# Design review: a minibinder against the molybdopterin synthase sulfur carrier subunit

The target was the molybdopterin synthase sulfur carrier subunit from Planctomycetota.

Target sequence: MRVEVLLFGPLADAAGRDSLSVNTDATQPTARDVLDALTQAQPAMRSMLTACRLAVNHAFADDATLIRAGDEVAVIGLVSGG

Starting binder: QFVSEEEIRRIERQIIRLMIERKRARKRGASPEEIERLKRKIEALVELHSRVNPGVRFPGALQ

The two are predicted to dock like this:
Amino acid sequence: MRVEVLLFGPLADAAGRDSLSVNTDATQPTARDVLDALTQAQPAMRSMLTACRLAVNHAFADDATLIRAGDEVAVIGLVSGG
Amino acid sequence: QFVSEEEIRRIERQIIRLMIERKRARKRGASPEEIERLKRKIEALVELHSRVNPGVRFPGALQ
Repeated sequence: MRVEVLLFGPLADAAGRDSLSVNTDATQPTARDVLDALTQAQPAMRSMLTACRLAVNHAFADDATLIRAGDEVAVIGLVSGG
Repeated sequence: QFVSEEEIRRIERQIIRLMIERKRARKRGASPEEIERLKRKIEALVELHSRVNPGVRFPGALQ
């Protein structure tokens, strides 16, 4: 399954683009699968991605959340700690 | 200053929606005024979120 992932802030700057399409082998990939595919496609972003969450249809998703065709997918920086 | 978890999630959904809306507005060539208006809305919600959910931040939300 091909998933277009919207990128924001430092991730968009590092990729030089506003979105990135990633491929997964799964028919119904999870949010974790998409994040892993993004890391594999852009290894230089790996450290930044540890401080991000996937958002699916405007809501932060758990790792197990299934991604369906037509879902709106974004990677949003979200950092706790202070 | 007690705010429910549901209210916090609602604020987060609004931030995410506006971030995407702003990105799409830029892509379609919206006016600088519209882009700035969306940025100000995001700024206000991020500030509200930081008050009600301290210690959690949205790096890059305004870029």

All structures and binding changes described here were computed by a model assessing predicted interfaces, and none was measured.

## 1. Phe58Glu

The first replacement, Phe58Glu, loosened the binder's predicted hold on the target. Phe58, on the binder's strand, had rested against target Phe60, Ile76 and Leu78. Glutamate found no steady partner, probably because a charge suited that hydrophobic patch poorly. The pose shifted, and the losses included binder Gly55's backbone hydrogen bond to target Gly81 and binder Val56's contact with target Leu78. The starting design remained the incumbent, the best so far.

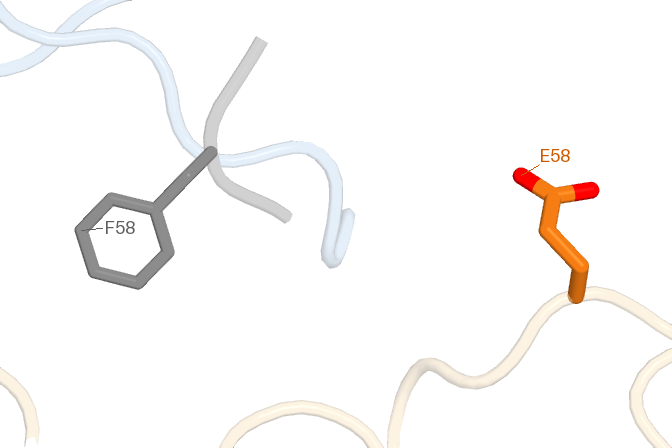
Phe58Glu with the old binder laid onto the new pose, the old side chain gray and the new orange; target residues, otherwise blue, were too distant to draw. Here and below, any dashes link polar atoms that lie close in one sampled model; the description keeps to bonds found in a majority of the models.

## 2. Gln63Asn

Predicted binding after Gln63Asn was about the same. The binder's last residue lay in a loop against target Gly9, and asparagine kept that contact, suggesting that an amide one carbon shorter still reached far enough. The replacement was not kept.

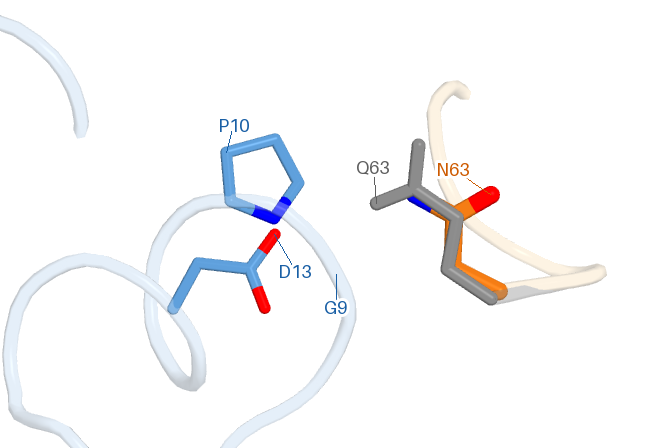
Gln63Asn beside target Gly9, Pro10 and Asp13.

## 3. Arg17Lys

When Arg17Lys was introduced into the incumbent, modeled binding was essentially unchanged. From the binder's first helix, both arginine and lysine leaned on target His58, so the contact apparently did not need arginine's guanidinium group. Arg17 stayed.

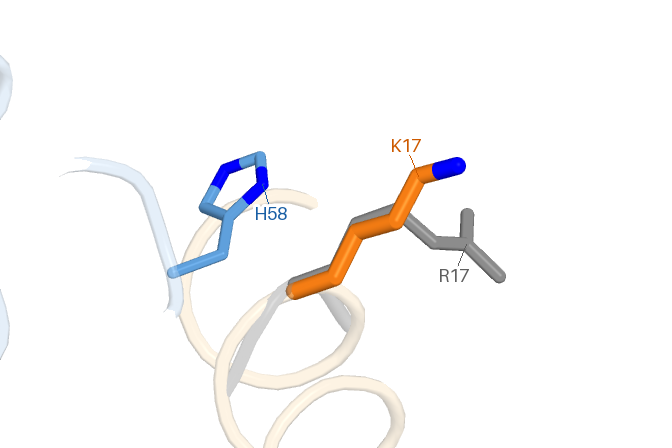
Arg17Lys beside target His58.

## 4. Arg17Glu, Gly55Lys and Phe58Tyr

The computation for Arg17Glu, Gly55Lys and Phe58Tyr together gave far weaker binding. The complex could not be placed reliably, leaving no new contacts to interpret. The replacements reversed a charge beside target His58, put a long side chain on the loop glycine that had bonded to target Gly81, and added a hydroxyl to the ring facing the hydrophobic patch. Any of these could have contributed, and all were discarded.

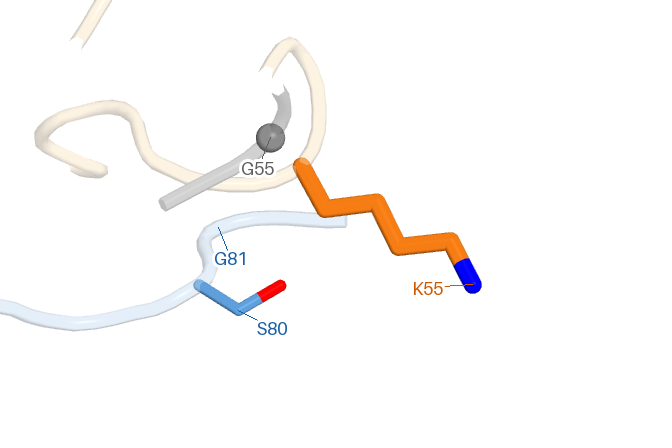
Gly55Lys with target Ser80 and Gly81.

## 5. Gln63Met

When Gln63Met was modeled, the complex was destabilized. Methionine settled against target Phe8 instead of Gly9, and binder Pro59 lost touch with target Val79. The hydrophobic side chain may have drawn the binder's tail out of a more favorable position. The incumbent kept Gln63.

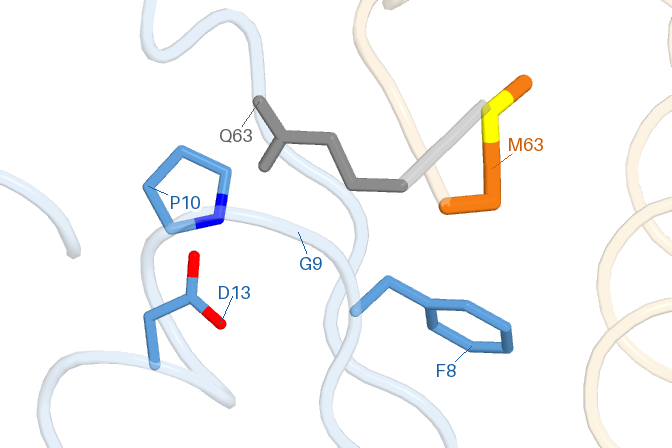
Gln63Met among target Phe8, Gly9, Pro10 and Asp13.

## 6. Arg17Lys, Ile20Val and Phe58Asn

This step combined Arg17Lys, Ile20Val and Phe58Asn, and the predicted hold was looser. Binder Lys17 still met target His58, while Val20, on the same helix, kept target Leu6 and Glu72 but no longer reached Phe8. Binder Asn58 left the hydrophobic patch and took over from Arg57 as backbone partner to target Val79, and binder Gly55 and Val56 lost their contacts. Losing the ring was a plausible cause, though it was not isolated here. Nothing was carried forward.

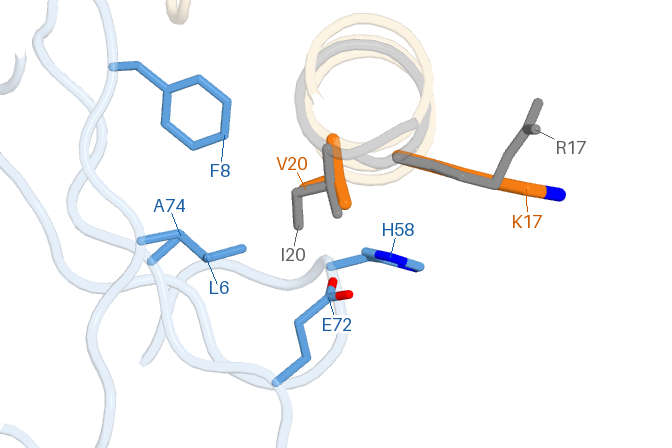
Ile20Val and Arg17Lys with target Leu6, Phe8, His58, Glu72 and Ala74.

## 7. Arg13Lys, Arg17Gln and Phe58Leu

Binding after Arg13Lys, Arg17Gln and Phe58Leu was predicted to be reduced. On the binder's first helix, Lys13 and Gln17 both touched target His58, but position 13 gave up target Ala59. Binder Leu58 reached target Phe60 alone, missing Ile76 and Leu78. Hydrophobicity without the ring's size may have been insufficient, although the three effects could not be separated. The incumbent stood.

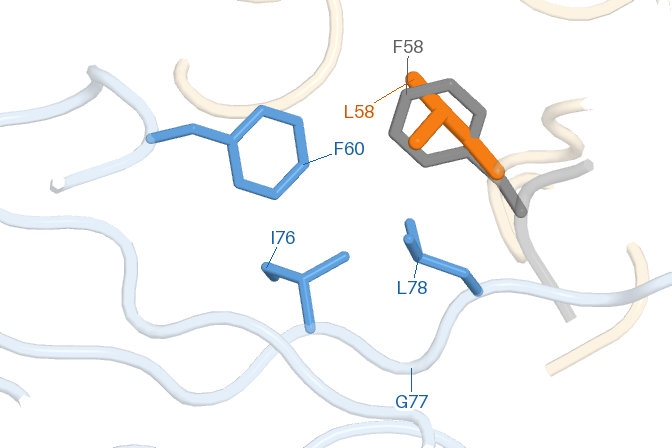
Phe58Leu with target Phe60, Ile76, Gly77 and Leu78.

## 8. Ile20Met

Introducing Ile20Met into the incumbent weakened predicted binding. Isoleucine had fitted against target Leu6, Phe8 and Glu72; methionine kept Leu6 but exchanged the others for target His58 and Ala74. Binder Ile16 also picked up target Ile76. The branched side chain perhaps filled this site better than a longer, more flexible one, and Ile20 was retained.

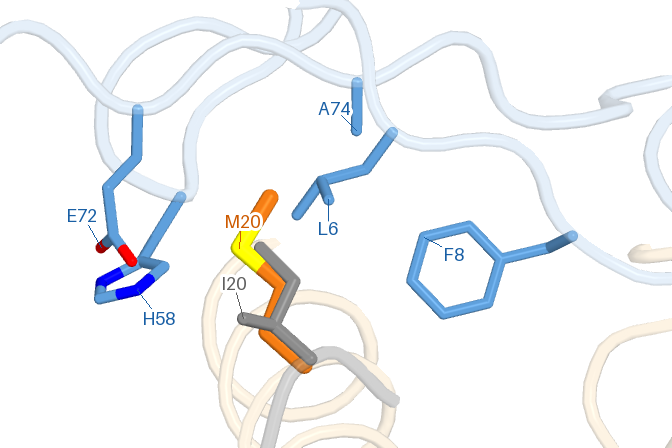
Ile20Met among target Leu6, Phe8, His58, Glu72 and Ala74.

## 9. Glu21Ala

Computed binding for Glu21Ala was practically unaltered. Although position 21 belonged to the binder's first helix, neither residue made lasting contact with the target, which probably explained why removing the charge mattered so little. The replacement was not adopted.

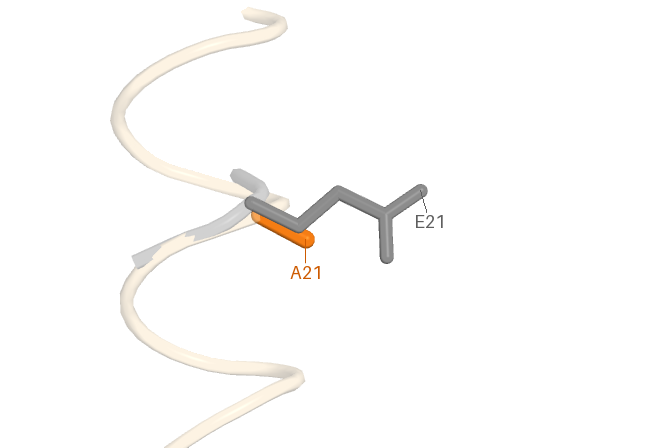
Glu21Ala, with no target residue near enough to draw.

## 10. Val56Ala

Modeling Val56Ala gave a less stable complex. Valine on the binder's strand had lain against target Leu78, whereas alanine had no steady contact. The flanking backbone hydrogen bonds, binder Gly55 to target Gly81 and binder Arg57 to target Val79, also disappeared, and binder Phe58 lost target Ile76. Valine thus seemed to help seat the whole strand, and it was kept.

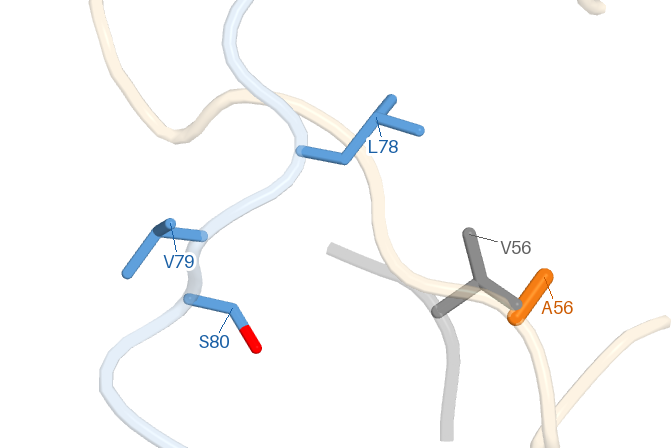
Val56Ala beside target Leu78, Val79 and Ser80.

## 11. Gly60Asn

The replacement Gly60Asn tightened the binder's predicted hold. Glycine, in the loop following the binder's strand, had only grazed target Gly9 and Pro10, while asparagine packed against both. Binder Ile16 also gained target Ile76, but that had happened in unsuccessful steps too, so filling the space beside the target loop was the likelier explanation. This design became the incumbent.

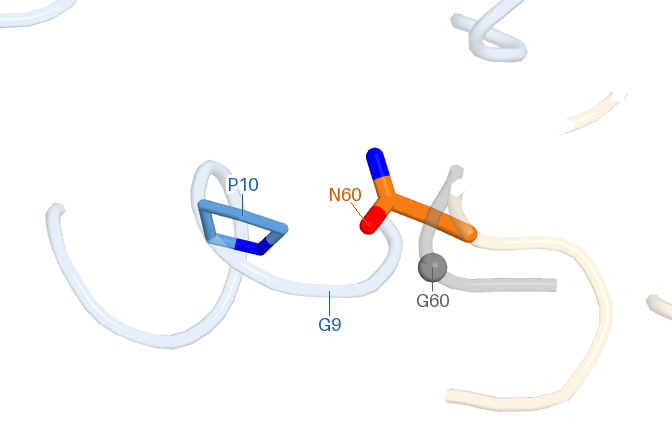
Gly60Asn beside target Gly9 and Pro10.

## 12. Arg57Glu

Expected binding after Arg57Glu was about level with the new incumbent's. This binder strand residue held target Val79 through a hydrogen bond between backbones, which glutamate preserved. Reversing the charge probably mattered little because the side chain took no part in that bond. Arg57 stayed.

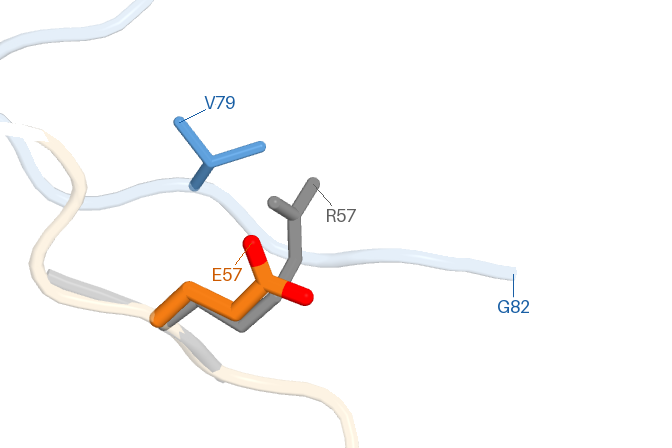
Arg57Glu with target Val79 and Gly82.

## 13. Arg57His

When Arg57His was introduced, predicted binding was left essentially unchanged. Histidine made the same backbone bond to target Val79 as arginine and glutamate had, supporting the inference that this position worked through its main chain. The incumbent was retained.

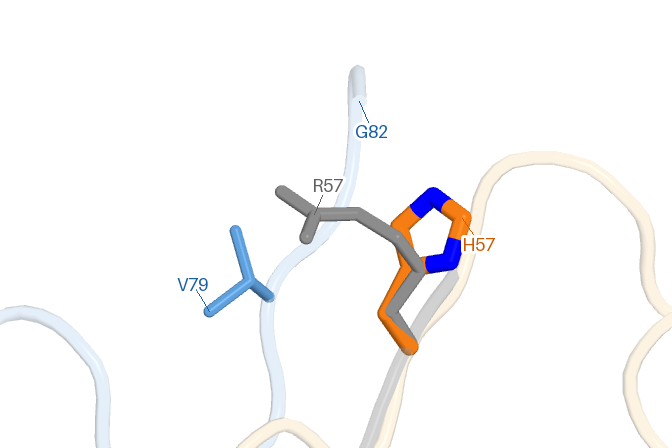
Arg57His with target Val79 and Gly82.

## 14. Glu12Gln, Ile16Val and Lys23Arg

For Glu12Gln, Ile16Val and Lys23Arg, all on the binder's first helix, the computation gave tighter binding. Gln12 still touched target Phe60, and Val16 kept target Ala55, His58, Phe60 and Ile76. Arg23 preserved lysine's packing on target Phe8 and Asp18 and the salt bridge to Asp18. It added target Leu6, and hydrogen-bonded to the target backbone at Asp18 instead of Leu7.

Arginine's broad, flat tip may have combined packing and hydrogen bonding better, but no variant separated it from its two companions. All three entered the incumbent.

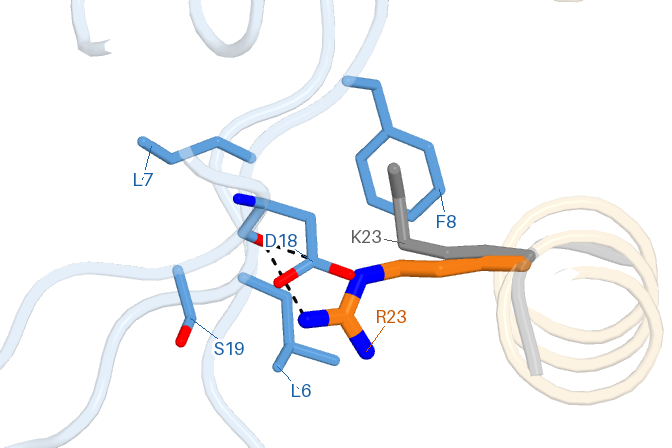
Lys23Arg among target Leu6, Leu7, Phe8, Asp18 and Ser19.

## 15. Val56Ser

When Val56Ser was modeled, the complex was greatly destabilized. Like alanine, serine lost target Leu78, and with it went the backbone bonds from binder Gly55 and Arg57 and binder Phe58's contact with target Ile76. The same losses with two small residues suggested that the strand needed nonpolar bulk here. Val56 remained.

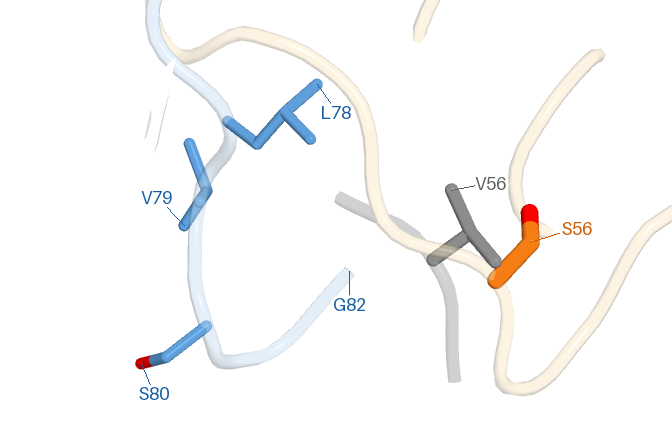
Val56Ser with target Leu78, Val79, Ser80 and Gly82.

## 16. Arg17Tyr, Arg23Ala and Phe58Gly

This step made Arg17Tyr, Arg23Ala and Phe58Gly, and the predicted hold was far looser. Binder Tyr17 kept target His58, but Ala23 merely brushed target Phe8, giving up Leu6 and every interaction with Asp18. Binder Gly58 bonded to the backbone of target Val79 but had no side chain for the hydrophobic patch, and binder Gly55 and Val56 lost their partners. New contacts, including a backbone bond from binder Asn60 to target Gly77, evidently did not compensate. With two large side chains removed at once, neither could be singled out. The set was rejected.

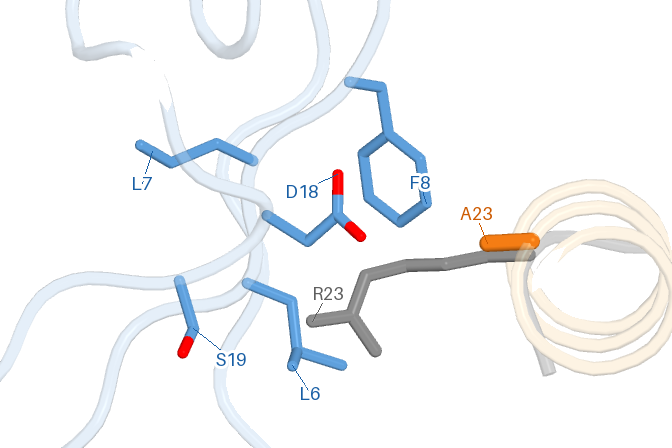
Arg23Ala with target Leu6, Leu7, Phe8, Asp18 and Ser19.

## 17. Pro59Val

Predicted binding after Pro59Val improved. Just beyond the binder's strand, valine kept proline's packing on target Gly77 and Val79 and added a backbone hydrogen bond to Gly77. Proline lacks a backbone NH, so supplying one plausibly extended the pairing between the chains. Although binder Ile20 lost target Phe8, this design became the incumbent.

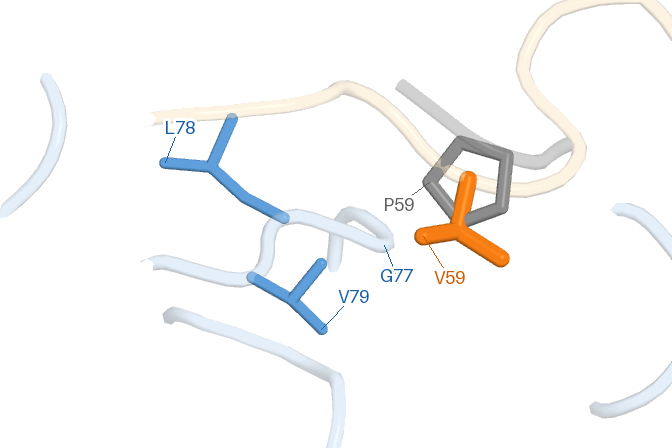
Pro59Val alongside target Gly77, Leu78 and Val79.

## 18. Phe58Asn

Introducing Phe58Asn into the incumbent weakened modeled binding severely. Asparagine touched target Val79 in place of Phe60, Ile76 and Leu78. Binder Val56 lost target Leu78, binder Arg57 lost its backbone bond, and binder Lys27 on the first helix came away from target Asp18. As with glutamate, a polar residue seemed unable to replace the ring as an anchor. Phe58 was kept.

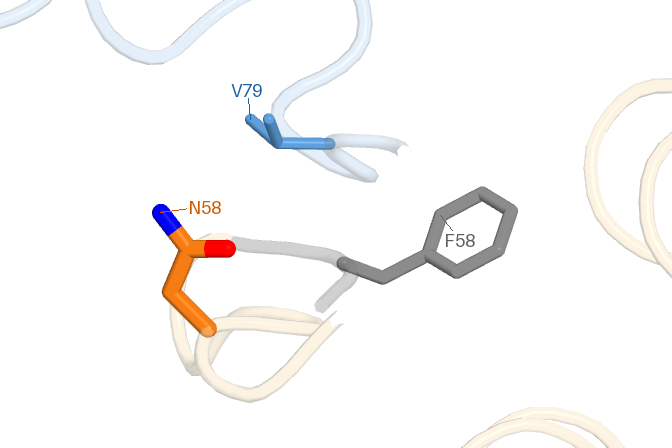
Phe58Asn near target Val79, with the old binder laid onto the new pose.

## The best design and what the target favored

The best design came from step 17 and carried Glu12Gln, Ile16Val, Lys23Arg, Pro59Val and Gly60Asn. It was predicted to bind far better than the starting design, and its interface was modeled with confidence.

Final binder: QFVSEEEIRRIQRQIVRLMIERRRARKRGASPEEIERLKRKIEALVELHSRVNPGVRFVNALQ

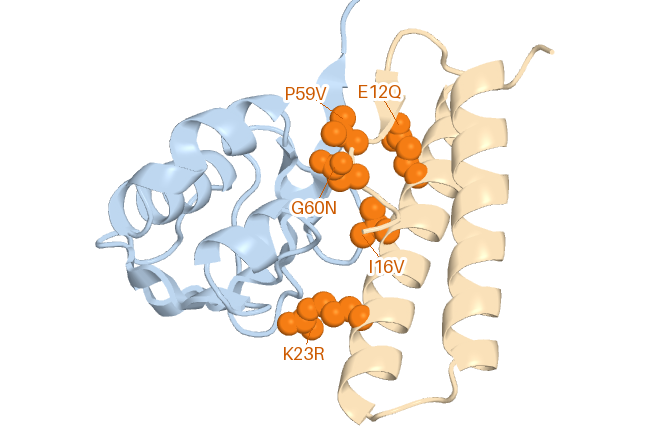
The whole final complex, with the target pale blue, the binder pale orange and the side chains that differ from the start as orange spheres.

The predictions favored a binder that paired its backbone with target Gly77, Val79 and Gly81 and supported that pairing with nonpolar side chains: Phe58 against target Phe60, Ile76 and Leu78, and Val56 against target Leu78. Valine, with its backbone NH, was preferred to proline at binder position 59, and asparagine to glycine at 60, beside target Pro10. Binder position 57 accepted either charge or histidine.

On the binder's first helix, the favored design placed hydrophobic Val16 and Met19 against target Ile76 and branched Ile20 against target Leu6. Its basic residues met the target's acids, with binder Arg23 and Lys27 bridging to Asp18 and binder Arg24 to Glu72. Binder Gln12, Val16 and Arg23 were supported only as a set, and positions 19, 24 and 27 were never varied. Lysine at 17 and alanine at 21 were tolerated.

The predictions argued against methionine at binder positions 20 and 63, and most strongly against shrinking Val56 or giving up Phe58: every design that changed either residue was expected to bind less well.